# A minibinder against a DUF402 protein

The target is a DUF402 domain-containing protein from Eubacteriales, possibly a single domain of it.

Target sequence: MKKPTILRKRYIPFETVDISGDELISRSDDLIVTRWKPIKSRSDISGGISYTFLKEGYKVSKFLGPSGEFKYWYCDLINVDYDEKLDKYVLTDLLVDVKIMPDGSVMVLDVDEVAEAMEKGLITKEEACTALRTLAKVLEMAYNGNFPPSVCLE

Starting binder sequence: QKEKIEGLTEKELIKKIIKLIKELQEELNKNAKKLAKLKGKGDKKEVRKLKKKIRKNNKKRHRKNKKLLKLLEELEEEEKEKKRKKKKQ

A model of the two together, with the target as the first chain:
Amino acid sequence: MKKPTILRKRYIPFETVDISGDELISRSDDLIVTRWKPIKSRSDISGGISYTFLKEGYKVSKFLGPSGEFKYWYCDLINVDYDEKLDKYVLTDLLVDVKIMPDGSVMVLDVDEVAEAMEKGLITKEEACTALRTLAKVLEMAYNGNFPPSVCLE
Amino acid sequence: QKEKIEGLTEKELIKKIIKLIKELQEELNKNAKKLAKLKGKGDKKEVRKLKKKIRKNNKKRHRKNKKLLKLLEELEEEEKEKKRKKKKQ
């Protein structure tokens, strides 16, 4: 299983981080599964498993506590850019995140920032529409009891 | 009306979409908290009853989701029209 280069790009704060060092669990054209530890040491989180849905434009991460116990799901809304020649993915964070708690409730984070970021030119109109469209899909899945996707629960 | 849809700026339209999203989140969370409380009591009959009520409300929630997707489509159609006009020139 060939390990791609994976970069995580953010606009707020502006940064690009190479996350290619995360443990590659599985890889396909549709899904990348990785295991990771926090970049900064944390007493409340020991690590997690991330499911990057390359076509759907979200990354679903299972956060684990110090004893490996489930804490919550964290869903990043992203654009995926792939350079076939370099075997490189660039995952661009589109400002909006969704946190799913054990009781099934959701916390949509930073959605108010989308309008301001677009006005300031930090994201494009296309990126803003993508984030909001993907967010609507995630909320629909959660409402119907289909989030996180079944592959995350295996 | 250059950037405006139904008399709204792009920023105002996005804020309207965000408002719909927050309404959907609030209803989802209200239901989730009620279900969790009933499950904690072990009241399977009331859990089933609440799930049935949530399914009845699915139609209303689906309409809100369609509204926000329609507003996003309107923004995208405005961009397509600009591109077509530019090509024609």

All structures and binding effects described here are computed predictions, and none has been measured.

## The edge near target K125 and the hydrophobic center

Trial 1 changes the binder's E to Q at position 10 and A to P at position 36, and the result is inferior by the score. Q10 hydrogen bonds to target K125 but loses the salt bridge that E10 makes. Position 36 scarcely reaches the target, though proline can disturb the helix it sits in. Either edit could be responsible.

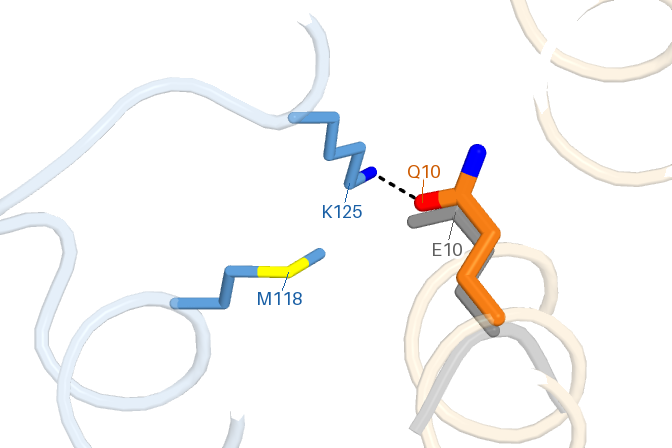
E to Q at position 10 beside target M118 and K125, with the old side chain gray, the new one orange and target residues blue. Each close-up shows one of several predicted models, with close polar atoms joined by dashes; the text counts only contacts that most of the models share.

Trial 2 makes I to W at position 21, A to K at position 32 and L to A at position 72. By the model, this variant is far less likely to bind. In the starting binder, I21 rests on target L135, A32 on target G104 and S105, and L72 on target L132 and R133. The variant cannot be placed reliably, so crowding at 21 and 32 and a cavity at 72 are only plausible guesses.

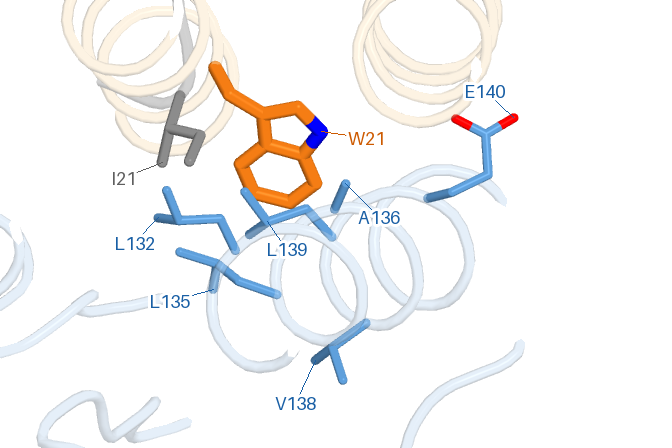
I to W at position 21, laid onto the earlier pose near target L132, L135 and L139.

## Along the target helix from C129 to E140

With N to D at position 57 and L to W at position 69, trial 3 comes out about even by the score. Position 57 makes no lasting contact either way. W69 lies across target R133, A136 and K137, where leucine only grazes the first two. The added contact brings no evident gain, and neither edit is kept.

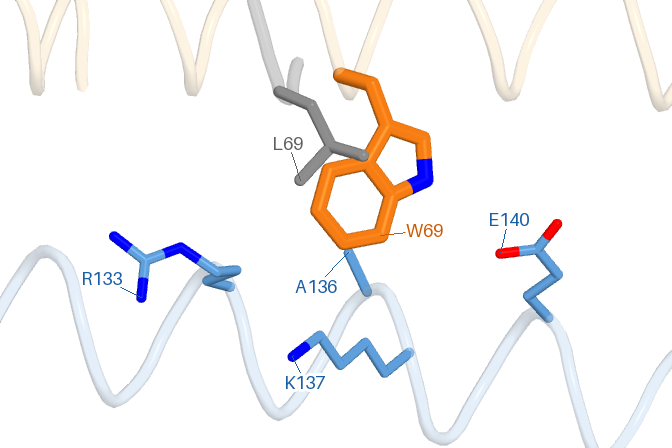
L to W at position 69 with target R133, A136, K137 and E140.

Trial 4 combines N to S at position 65, L to Y at position 69 and L to R at position 72, and is predicted to destabilize the complex greatly. No trustworthy arrangement emerges from which to read new contacts. Since position 69 tolerates tryptophan, a likelier culprit is R72, which brings a charge to where leucine meets the nonpolar target L132.

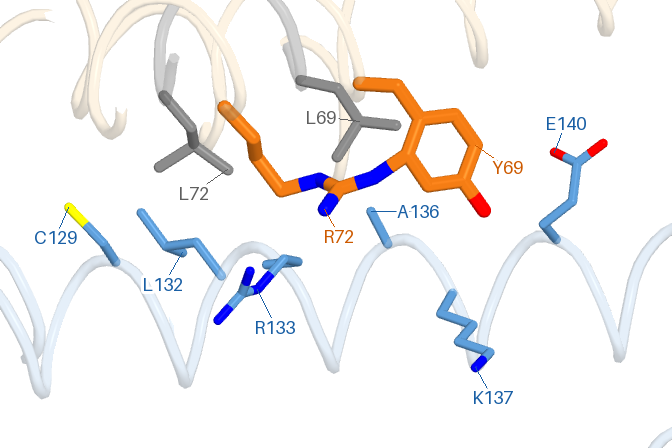
L to R at position 72 and L to Y at position 69 near target L132, R133 and A136.

Trial 5 tries I to M at position 18, I to N at position 21 and L to N at position 69. It is far inferior by the score. M18 spreads from target V111 to D112 and L132, binder K22 loses its salt bridge to target D112, and N69 sits clear of the target. N21 touches target L135 and L139, and burying an amide against leucines is probably costly.

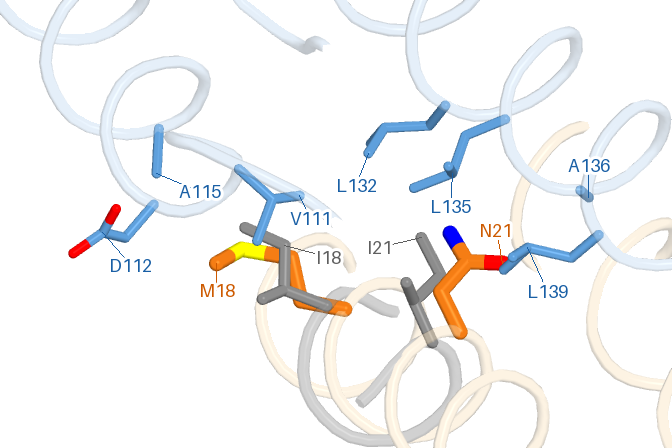
I to N at position 21 and I to M at position 18 among target V111, D112, L132, L135 and L139.

In trial 6, R to V at position 61 and L to M at position 72 leave the design far less likely to bind, by the model. V61 still meets target Y143, and M72 still meets target L132 and R133. Elsewhere, binder L28 loses target A142, and binder N29 stops packing against target S105 and V106. The contacts do not readily explain so large a drop.

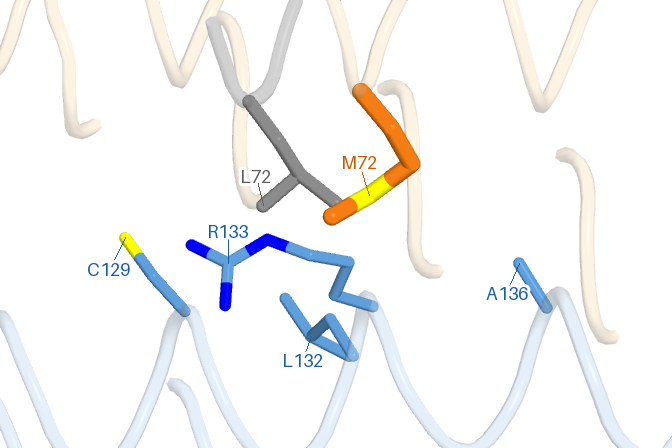
L to M at position 72 with target C129, L132, R133 and A136.

Trial 7 makes K to R at position 22, K to R at position 33 and L to F at position 72. Together they are predicted to destabilize the complex severely. R22 keeps the salt bridge to target D112, and R33 reaches target D103. F72 now touches target M118, A128 and C129 as well as L132, and the binder shifts. New salt bridges form, but those from binder E10 and K11 to target K125 and E119 break. The ring may be too bulky for the original fit.

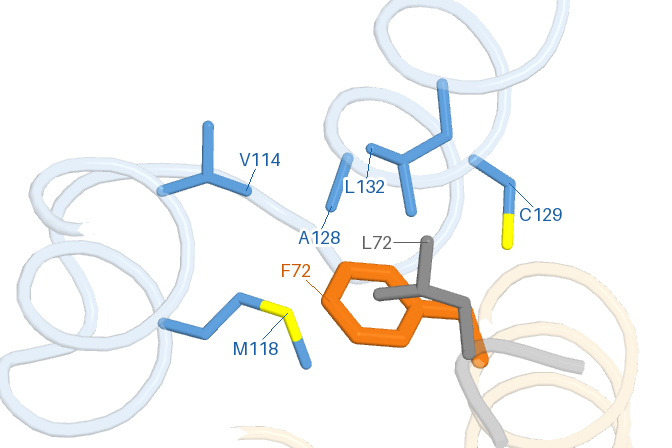
L to F at position 72 near target M118, A128, C129 and L132, with the old binder laid onto the new pose.

## The target strand and the two ends of the interface

Trial 8 brings I to Q at position 14, Q to R at position 25 and L to F at position 72, and is far inferior by the score. The model finds no dependable placement for it. Besides repeating F72, it puts at risk the nonpolar contact of I14 with target A115 and M118, and the hydrogen bond from Q25 to the backbone of target V108.

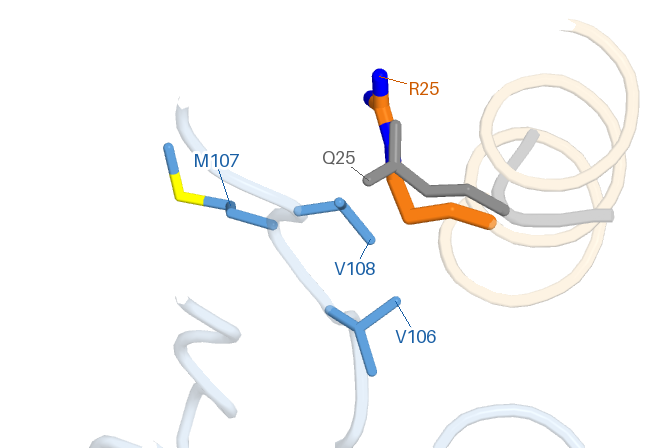
Q to R at position 25, laid onto the earlier pose beside target V106, M107 and V108.

Trial 9 changes N to G at position 58 and E to I at position 79. The pair is predicted to stabilize the complex, and both edits carry forward in the best design so far. I79 lies against target K125, taking over from binder L75, probably along the lysine's hydrocarbon stem. G58 only brushes target Y143, but binder E27 now reaches that tyrosine and binder R61 hydrogen bonds to the backbone of target L139. Removing a side chain may let this end settle closer, though neither edit is tested alone.

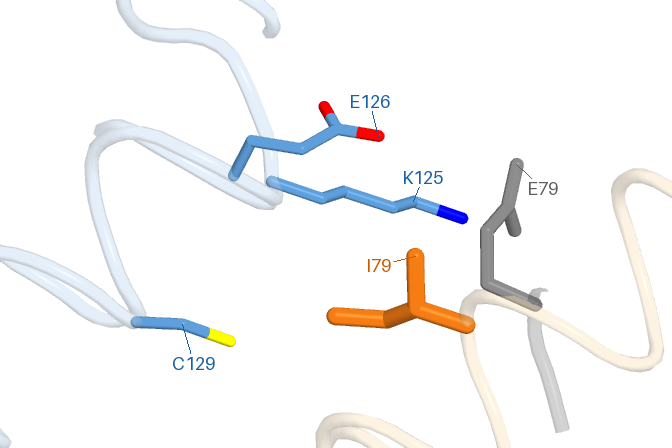
E to I at position 79 with target K125, E126 and C129.

After I to V at position 17 and Q to H at position 25 in trial 10, the design is about as likely to bind, by the model. V17 keeps the contact with target L132. H25 moves the backbone hydrogen bond from target V108 to V106 and touches target L139, apparently a fair exchange. The edits are not kept.

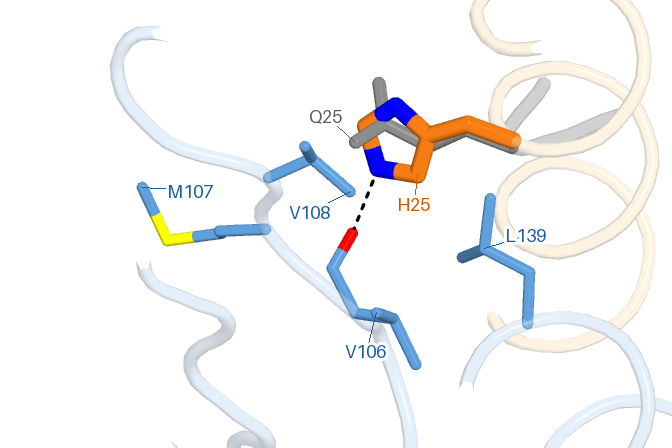
Q to H at position 25 with target V106, M107, V108 and L139.

## Around target E140 and Y143

Trial 11 makes I to M at position 18, G to W at position 58 and H to Y at position 62. By the score it is far inferior to the best design so far. W58 leans on target Y143 while binder E27 and I54 lose hold of it, which suggests that the large ring displaces them. Y62 gives up a faint contact with target E140. M18 keeps target V111 and D112 as partners, but it also appears in trial 5 and cannot be cleared.

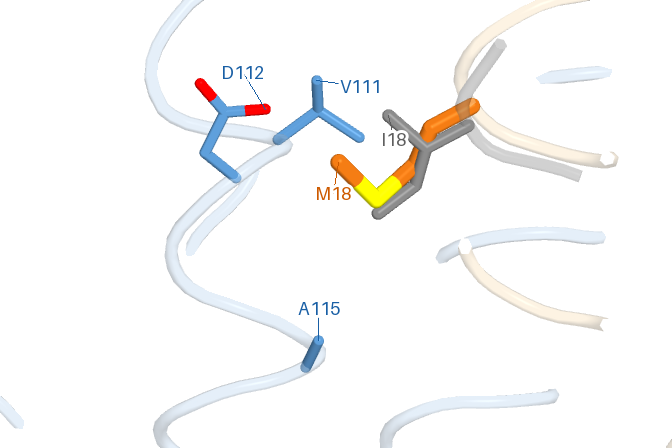
I to M at position 18 with target V111, D112 and A115.

Trial 12 combines I to T at position 21, K to E at position 37 and N to R at position 65. Predicted stability is essentially unchanged, and none is kept. T21 still touches target L135, perhaps helped by sharing isoleucine's branched shape, and position 37 stays outside the interface. Binder R65 and R61 both form salt bridges with target E140, but binder E27 and I54 release target Y143, which may cancel the benefit.

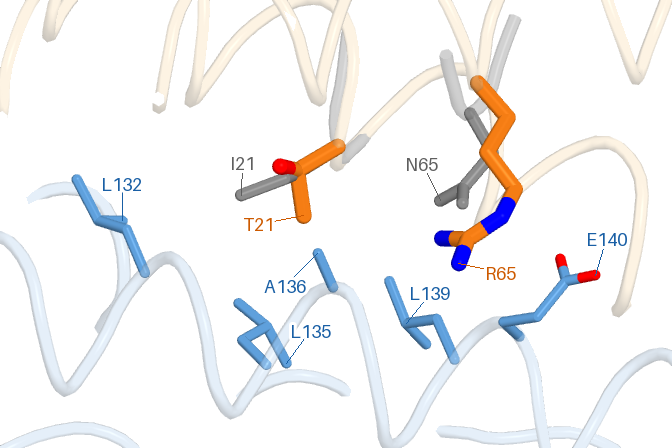
N to R at position 65 and I to T at position 21 near target L135, L139 and E140.

Trial 13 changes R to N at position 61, L to G at position 69 and L to I at position 72. This design is more likely to bind, by the model, and becomes the best design so far. N61 keeps target Y143 but drops the hydrogen bond to target L139, against which binder L28 now packs. G69 hardly meets the target, and I72 preserves the contacts with target L132 and R133 at the same size as leucine. A subtly better fit is plausible, but no single edit can take the credit.

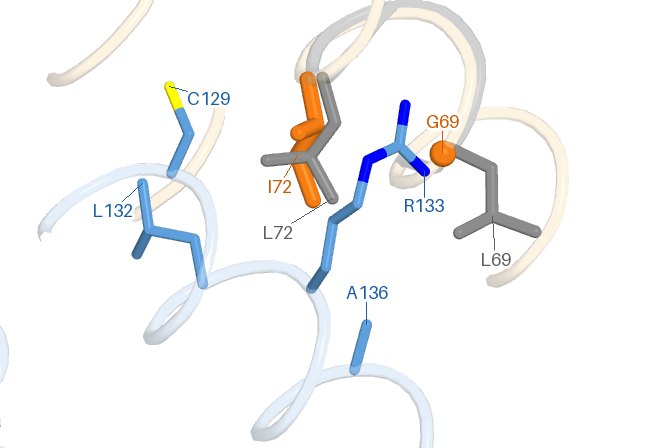
L to I at position 72 and L to G at position 69 with target C129, L132, R133 and A136.

In trial 14, L to I at position 24 and N to R at position 65 are predicted to destabilize the complex. I24 closes on target L139, and R65 adds a salt bridge to target E140 and a contact with Y143. Meanwhile binder L28 loses target V106 and L139, and binder I54 loses its backbone hydrogen bond to target Y143. The new contacts seem to cost more useful ones.

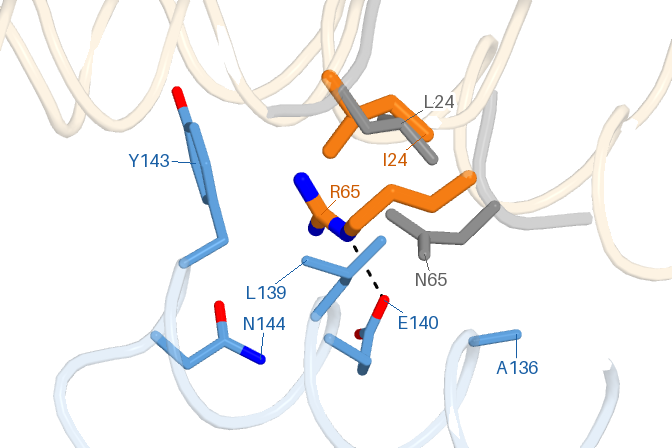
N to R at position 65 and L to I at position 24 with target L139, E140 and Y143.

Trial 15 repeats L to I at position 24 and N to R at position 65, adding E to Q at position 10. It is inferior by the score. I24 again meets target L139 and R65 meets target E140 and Y143, now without a salt bridge, while Q10 keeps only a hydrogen bond to target K125. Binder L28 loses target L139, and binder E27 and I54 no longer pack against target Y143. The other two edits already lose ground without Q10, so its share is unclear.

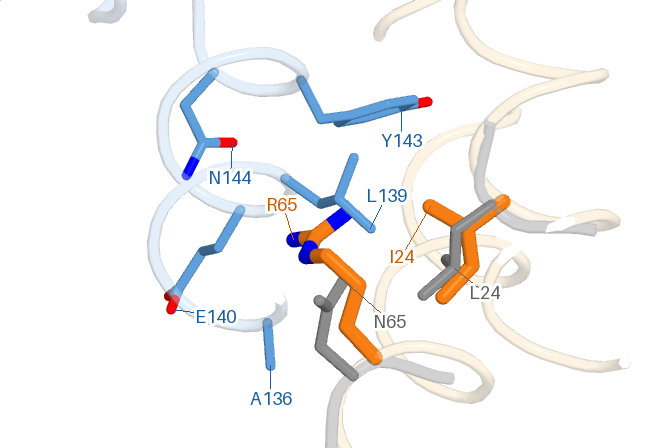
N to R at position 65 and L to I at position 24 among target A136, L139, E140, Y143 and N144.

## The whole interface

The best design overall comes from trial 13 and is far superior to the start by the score. It carries G58 and I79 from trial 9, along with N61, G69 and I72.

Final binder sequence: QKEKIEGLTEKELIKKIIKLIKELQEELNKNAKKLAKLKGKGDKKEVRKLKKKIRKNGKKNHRKNKKLGKLIEELEEEIKEKKRKKKKQ

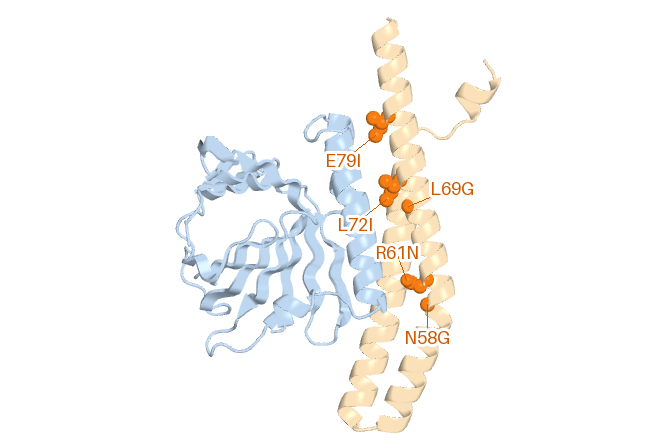
The final complex, with the target pale blue, the binder pale orange and side chains that differ from the start as orange spheres.

The predictions favor two binder helices presenting a compact nonpolar face. On one, I14, I17, I18 and I21 cover target V111, A115, M118, L132 and L135, while L28 sits among target V106, L139, A142 and Y143. On the other, L68, I72, L75 and I79 meet target A136, L132, C129 and K125. Position 72 appears to want leucine or isoleucine, since every variant with anything else there fares far worse, although always alongside other edits.

Around that face, the predictions favor hydrogen bonding side chains at binder positions 25 and 29 for the backbone of the target strand. They also retain complementary charges, with binder E10, K11, K22 and E76 opposite target K125, E119, D112 and R133. Target Y143 is best left in contact with binder E27, L28, I54 and N61, with little bulk at position 58.

They tend to disfavor variants that put amides, charges or large rings into the nonpolar center, or methionine at position 18. Extra contacts alone bring no predicted gain, particularly when they displace those around target L139 and Y143.